# Fitting a helical minibinder to a deazaflavin-dependent oxidoreductase

A tyrosine on one of the target's helices meets several binder side chains at once, offering both a ring to lean on and a hydroxyl for hydrogen bonding. The target is a nitroreductase family deazaflavin-dependent oxidoreductase from an Acidimicrobiia bacterium, and the binder is a 74-residue miniprotein.

Target sequence: MGITETFAKVGTGAHAALYKLLGGRFVGASDDAGGLIVVTTKGRKTGKLRSRPLMHMRDGENLLVVASAGGADEHPSWYLNMEADPHVTVHVADRTERYRARTATGEERDKLFARFVELNNAFASYAKKTSRTLPVVILEPDP

Starting binder: DFEEKFKKMAKEILEILDEIQSGKSPSESTIERLEKIRYDIPGMKKKTSDDDDDNNPLDILLDLLDILYYLAQK

Structure prediction before any mutation:
């Protein structure tokens, strides 16, 4: 399967293939290194399950992700899906477990976002590009 | 036109990933290539967006930028 064909299959197969390719390089990476997880949300318009490979950080038992979209003015689809239905599944390491999403607000959000900026300066650049407050989503285990 | 632009960006992302995986030190040109992808995508999304897209394929490219920038700064 060629590179072009892999990306053209955006949906159930393409992002899984990308996760395997990238995940194989970051297996065993520390939480501070921000490895990839795969978050599956319910599409707010179609009801179909949508999976995305996201950079994360750990916060105790919780996982943190940022709806950065490279600093674009609109929220990414996966974040809007989480707002509509916060019950998600996460594939991390070799496990798939259920989580509940909540968006951090105020001081909590700012402190968590600062951790992402410390890990990766790109998050500061994203924040400067847009007036949108980039959401920090806390994924709490919800077995 | 959308398919061609998407394929070009995807190919560029995979080339950058291959460079990093080969052990090459990231360079200024690596950051510039990521910046071009980052800034081109919003215009493409506006042409495809309305409130009917709960699975925009361009979002997968934007999501990958976070990890790619991280790797390119190492």
């Amino acid at each position: 399967m060629g590179i072009t064909e892999t990306f053209a299959k955006v949906g159930t197969g393409a992002h899984a293939a990308l996760y395997k390719l990238l995940g194989g390089r970051f297996v065993g990476a520390s939480d501070d290194a921000g490895g990839l997880i795969v978050v599956t949300t319910k599409g707010r318009k179609t009801g179909k399950l949508r999976s995305r490979p996201l950079m994360h950080m750990r916060d105790g038992e919780n996982l943190l992700v940022v709806a950065s979209a490279g600093g674009a003015d609109e929220h990414p689809s996966w974040y809007l899906n989480m707002e509509a239905d916060p019950h998600v599944t996460v594939h991390v390491a070799d496990r798939t477990e259920r989580y509940r999403a909540r968006t951090a607000t105020g001081e909590e959000r700012d402190k968590l976002f600062a951790r992402f900026v410390e890990l990766n300066n790109a998050f500061a650049s994203y924040a400067k590009k847009t007036s949108r407050t980039l959401p920090v989503v806390i994924l709490e285990p919800d077995p | 036109d959308f398919e061609e632009k998407f394929k070009k960006m995807a190919k560029e992302i995979l080339e950058i990933l291959d460079e990093i995986q080969s052990g090459k030190s990231p360079s200024e040109s690596t950051i510039e290539r990521l910046e071009k992808i980052r800034y081109d995508i919003p215009g493409m999304k506006k042409k495809t967006s309305d409130d009917d897209d709960d699975n925009n394929p361009l979002d997968i490219l934007l999501d990958l930028l976070d990890i790619l920038y991280y790797l390119a700064q190492k």

That tyrosine is target Y126. Binder helix 4 runs past it and across a largely hydrophobic surface that includes target F26, L36 and M55, while acidic helix 3 faces target R44, K45 and R50.

All structures and outcomes here are computed, not measured. Each trial edits the template, meaning the best design so far, and is compared with it.

## Trial 1. Q21M

Q21M, in binder helix 1, is predicted to be harmless. Glutamine rests against target R25, and the greasier methionine also reaches target L22. Binder A10 and L14 lose hydrophobic contacts, which may cancel any gain. The template is unchanged.

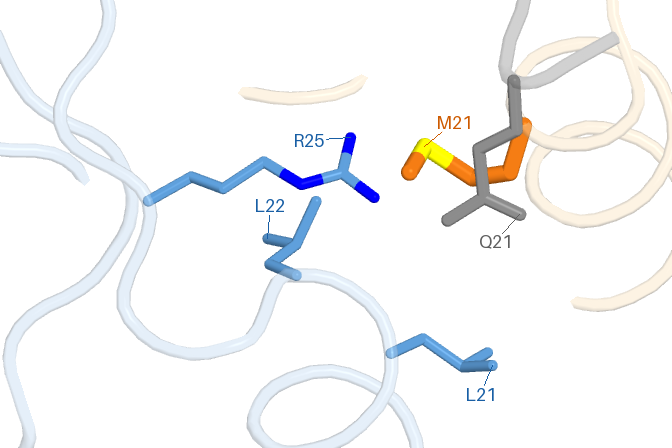
Q21M beside target L21, L22 and R25, with the old side chain gray, the new one orange and target residues blue. Throughout, dashed lines are the polar contacts of just the one model drawn; the text follows the consensus of the predictions, so the two can differ.

## Trial 2. A10F and D66T

A10F in helix 1 with D66T in helix 4 makes a far poorer predicted binder, and both are dropped. In the template, binder A10 touches target F7, while binder D66 hydrogen-bonds to target S68 and Y126. The edited binder cannot be placed reliably. A bulky ring might crowd the interface, or threonine might miss those bonds, but the pair leaves the cause open.

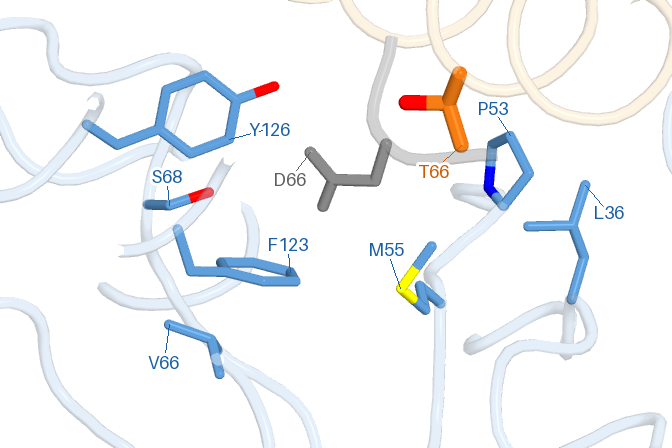
D66T among target M55, S68, F123 and Y126.

## Trial 3. L65F

The calculation is indifferent to L65F in helix 4. Leucine only grazes target Y126, and phenylalanine adds a hydrogen bond to it through the binder backbone, which needs no ring. Binder R38 loses its bond to the backbone of target S125. The template keeps leucine.

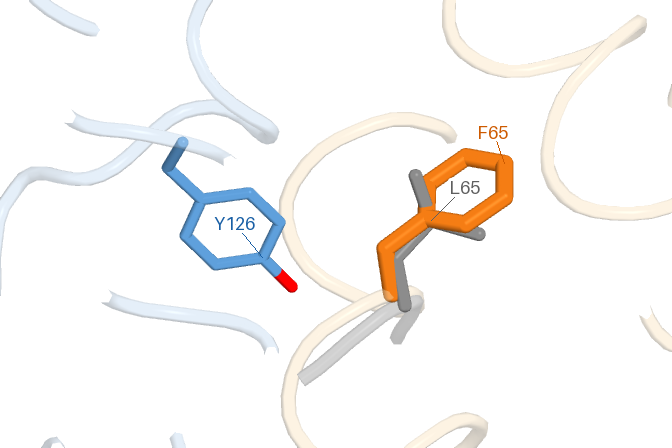
L65F next to target Y126.

## Trial 4. I67L

I67L in helix 4 is predicted to be harmless and is not retained. Both side chains lie against target F26 and L36. Moving a branch without changing size apparently does little for this hydrophobic patch.

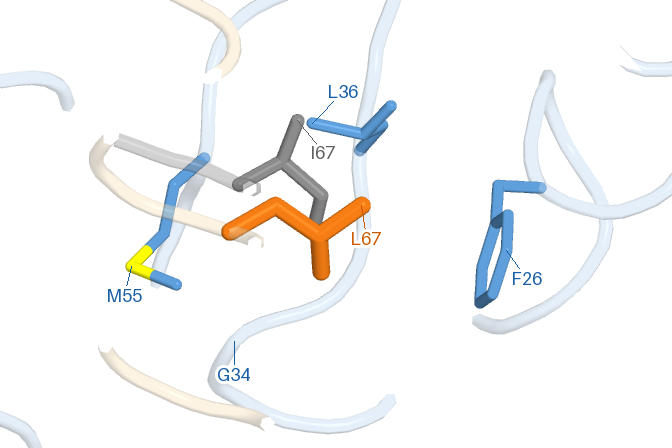
I67L near target F26, G34, L36 and M55.

## Trial 5. Q21E and Y69F

Q21E with Y69F is neither favored nor disfavored by the calculation. Binder residue 21 moves from target R25 to L21. In helix 4, phenylalanine covers target A122 and Y126 as tyrosine does, suggesting that the hydroxyl is dispensable. Neither edit is kept.

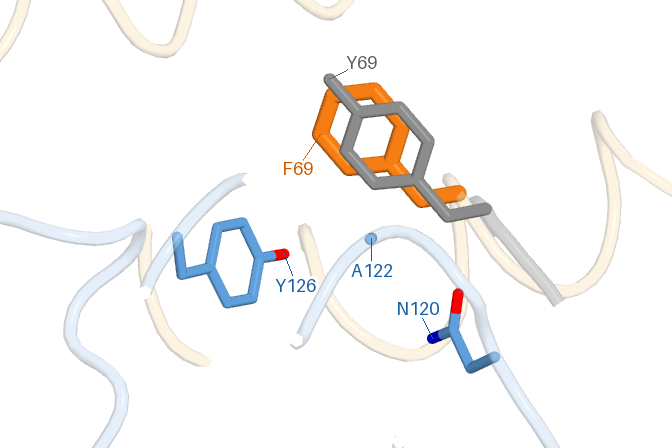
Y69F near target N120, A122 and Y126.

## Trial 6. K45R and L71S

K45R in a binder loop and L71S in helix 4 are together predicted to be harmless. The lysine has no lasting target partner, and arginine only brushes target A72, E74 and H75. Serine gives up most of leucine's contact with target F26, so that contact seems to matter little. The template stands.

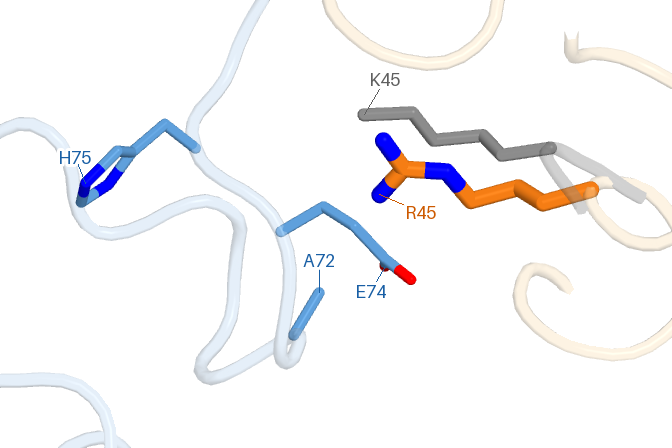
K45R near target A72, E74 and H75.

## Trial 7. D50E and L71V

D50E with L71V leaves the prediction about level. In helix 3, the longer glutamate reaches target K45 but forms no salt bridge. Valine at binder position 71 still touches target F26, another sign that this position tolerates smaller side chains. Both edits are set aside.

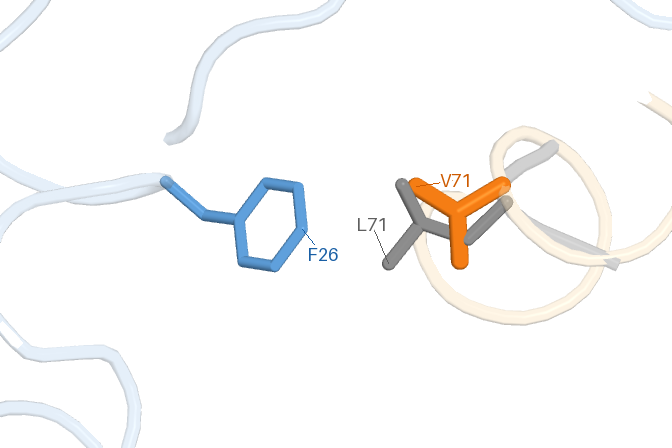
L71V beside target F26.

## Trial 8. Q21E

Q21E alone is predicted to be neutral and is not adopted. Glutamate keeps glutamine's contact with target R25 and adds a salt bridge. Charged groups give up favorable contacts with water when they pair, which may explain the lack of gain.

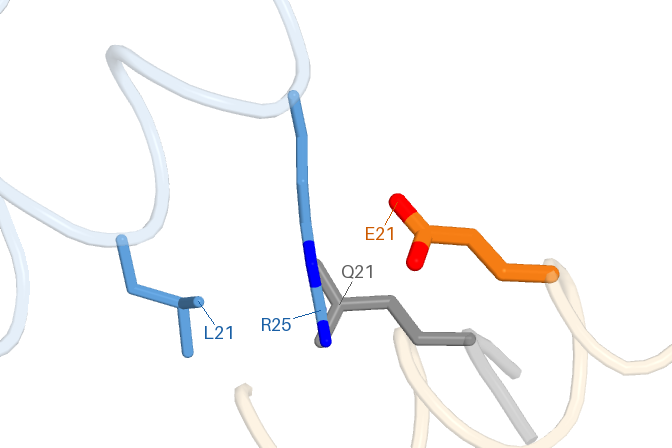
Q21E beside target L21 and R25.

## Trial 9. R38E and D66E

The calculation strongly disfavors R38E with D66E, and both are discarded. In helix 2, binder R38 hydrogen-bonds to target G70 and S125 and lies against Y126. Glutamate trades all this for a salt bridge with target K129. Binder E66 keeps the bond to target S68 but loses the bond to Y126 and the contact with M55. Either set of losses could contribute.

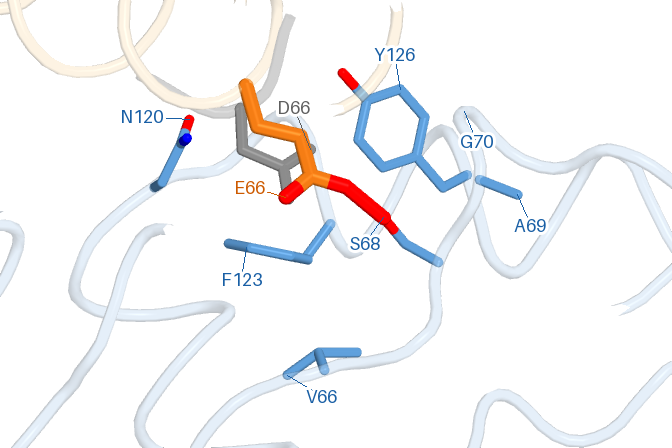
D66E among target S68, N120, F123 and Y126.

## Trial 10. I67Y

I67Y is predicted to be helpful and enters the template. Tyrosine meets the same target residues as isoleucine, F26 and L36. Since leucine makes no difference here, the broader aromatic ring plausibly fills the patch better. Helix 1 also changes partners, leaving target I3 and F7 for contacts with L18 and L22, and binder D53 gains a salt bridge with target K45.

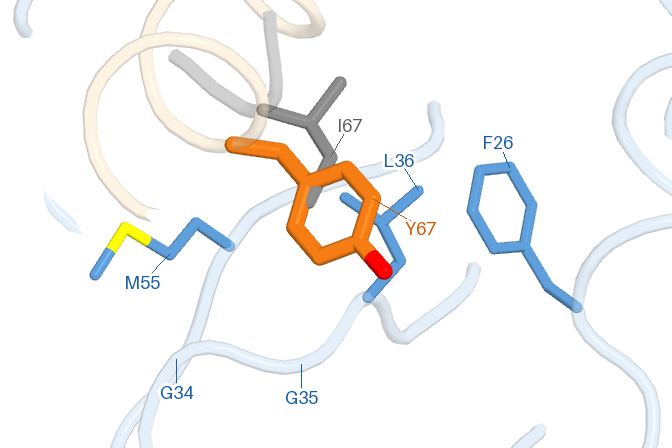
I67Y among target F26, G34, G35, L36 and M55.

## Trial 11. F6W

F6W in helix 1 gives neither a better nor a poorer predicted binder. Phenylalanine now touches target H15 and L18, while tryptophan touches A17 and L18. The larger ring seems only to exchange one neighbor for another, and the template keeps phenylalanine.

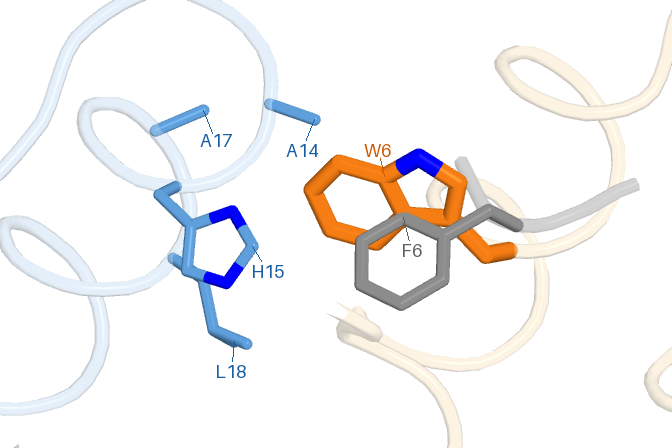
F6W beside target A14, H15, A17 and L18.

## Trial 12. D53Y and Y70M

D53Y in helix 3 with Y70M in helix 4 is predicted to be harmless. Binder Y53 loses the salt bridge to target K45 but bonds through its backbone to target R44 and S77. Binder M70 loses tyrosine's hydrogen bond to the backbone of target A33, yet still covers target G34, M55 and L119 and adds N120. Gains could be masking losses, and neither edit is kept.

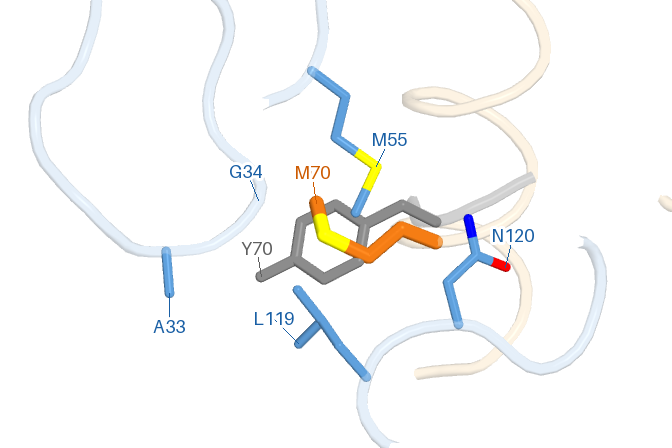
Y70M among target A33, G34, M55, L119 and N120.

## Trial 13. P57E and D63E

P57E and D63E, both in helix 4, make no clear difference to the calculation. Binder residue 57 loses its contact with target H15. Binder E63 keeps the hydrogen bond to target W78 and reaches R52 with a salt bridge. The whole binder also shifts, making individual effects hard to separate. The template stays as it is.

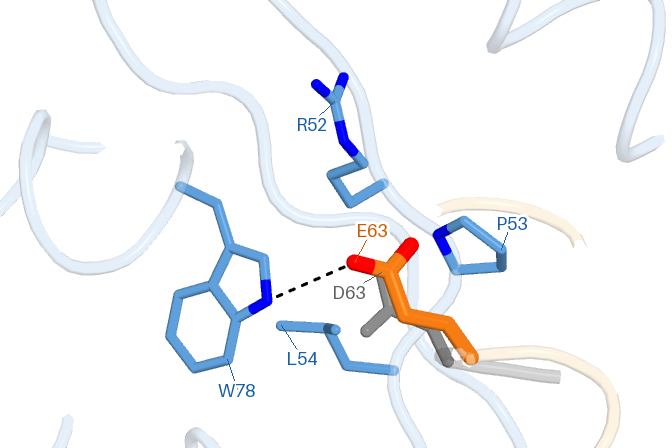
D63E near target R52, P53, L54 and W78.

## Trial 14. Y70I

Y70I is predicted to be harmful and is dropped. Isoleucine touches the same target residues as methionine and likewise lacks the bond to target A33, so those contacts do not explain the difference. Its branch near the backbone may fit less well, or D53Y may have compensated in trial 12. Binder Q73 also loses its bonds to target N121.

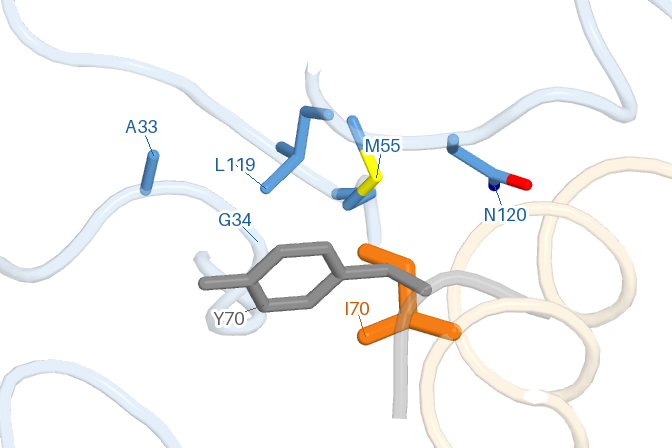
Y70I among target A33, G34, M55, L119 and N120.

## Trial 15. D66E

D66E alone yields a poorer predicted binder, so aspartate stays. Glutamate again loses the hydrogen bond to target Y126 and the contact with M55. With the charge unchanged, the extra carbon probably misplaces the carboxylate. The larger drop in trial 9 hints that R38E also hurts, although that trial uses a different template.

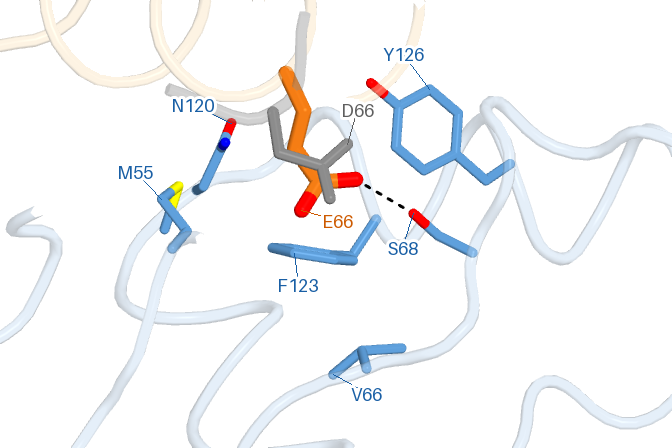
D66E among target M55, S68, N120, F123 and Y126.

## Trial 16. D66N and Q73N

D66N with Q73N is predicted to be harmless. Binder N66 reproduces aspartate's contacts, including the bonds to target S68 and Y126, suggesting that length and shape matter more than charge. Farther along helix 4, the shorter N73 loses glutamine's bonds to target N120 and N121 at no evident cost. The template is unchanged.

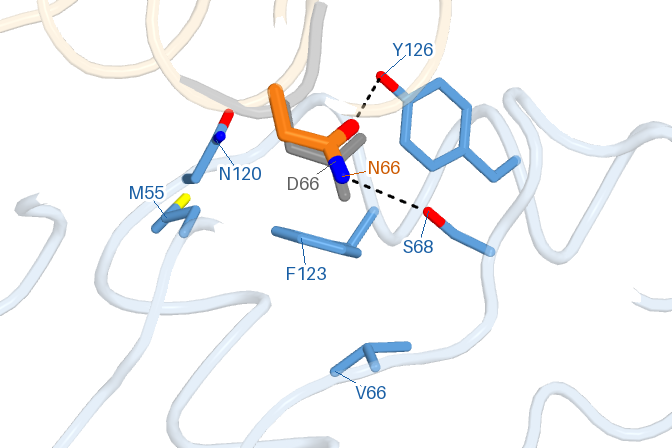
D66N among target M55, S68, N120, F123 and Y126.

## Trial 17. Q21W and Q73N

The calculation shows no preference for Q21W with Q73N, and neither is carried forward. Binder Q21 now only skims target R25, whereas tryptophan lies against both R25 and F26. Binder N73 has no stable target contact. A second tolerated loss of the Q73 bonds makes them an unlikely sole explanation for trial 14.

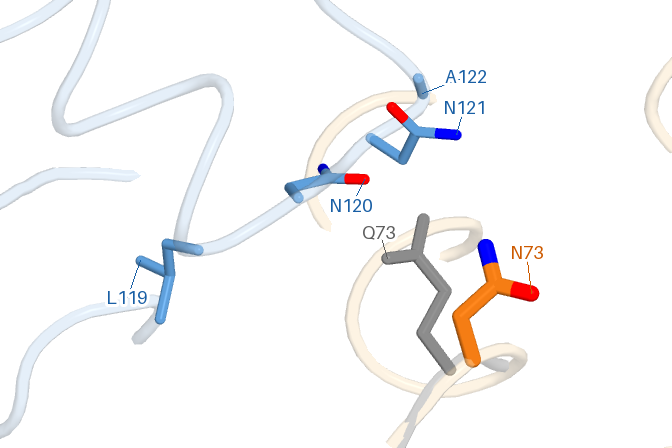
Q73N near target L119, N120, N121 and A122.

## Trial 18. L17F and I60D

L17F with I60D is favored by the calculation, and both join the template. In helix 1, phenylalanine extends leucine's contact with target R25 to F26. In helix 4, isoleucine sits against target Y19 and R52 without satisfying their polar groups. Aspartate hydrogen-bonds to target H15 and Y19 and forms a salt bridge with R52. Both edits make chemical sense, but neither is tested alone.

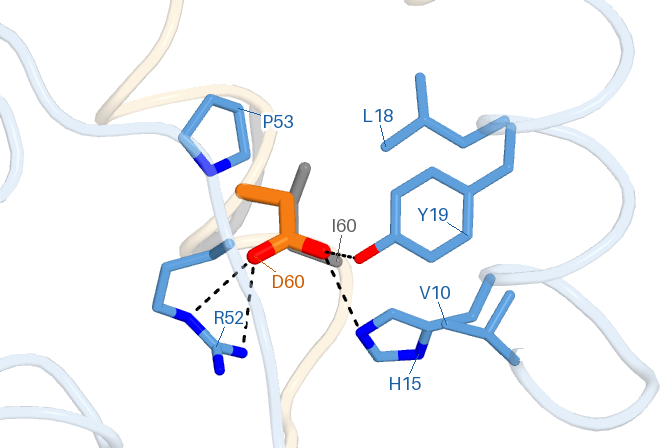
I60D among target H15, L18, Y19 and R52.

## Trial 19. K7E and K45R

K7E with K45R is predicted to be neutral, and the template is retained. Binder K7, in helix 1, hardly reaches target A17, and glutamate finds no consistent partner. Binder R45 turns a glancing contact with target E74 into a salt bridge, again a charge pair with no evident benefit.

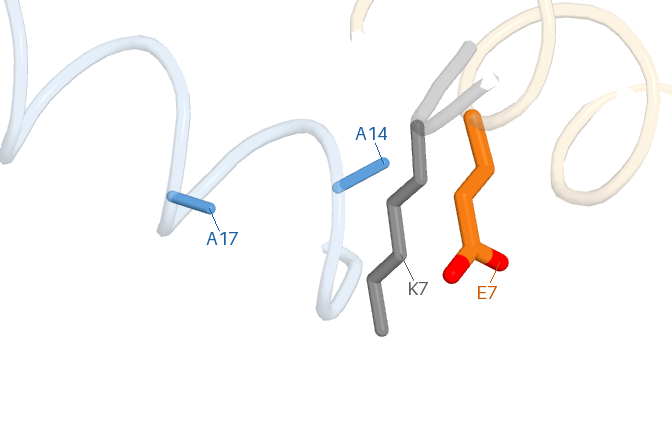
K7E near target A14 and A17.

## What this target wants from a binder

The best design is the template from trial 18, carrying L17F, I60D and I67Y. It is a better predicted binder than the start, with a confidently modelled interface.

Final binder: DFEEKFKKMAKEILEIFDEIQSGKSPSESTIERLEKIRYDIPGMKKKTSDDDDDNNPLDDLLDLLDYLYYLAQK

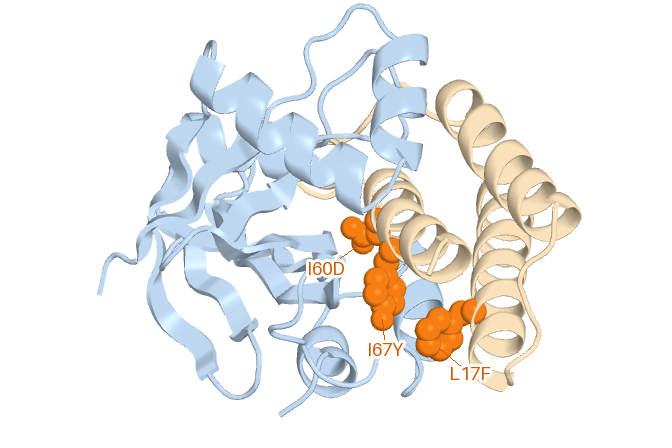
The final complex, with the target pale blue, the binder pale orange and side chains that differ from the start as orange spheres.

Helix 4 carries much of the interface. The predictions favor tyrosine over isoleucine or leucine at binder position 67, against target F26 and L36. Position 66 suits a short polar side chain, aspartate or asparagine, that bonds to target S68 and Y126. Position 70 suits tyrosine over target G34, M55 and L119, with methionine tolerated alongside D53Y.

The calculation also favors, as a pair, binder F17 near target R25 and F26 and binder D60 among target H15, Y19 and R52. Binder R38, bonded to target G70 and S125, appears worth preserving. Binder D54, which engages the target's R44 to T46 backbone and R50, is untested.

The predictions argue against D66E, Y70I and the pairs A10F with D66T and R38E with D66E. Binder positions 21, 45, 71 and 73 appear permissive, and adding a salt bridge at 21 or 45 brings no predicted gain.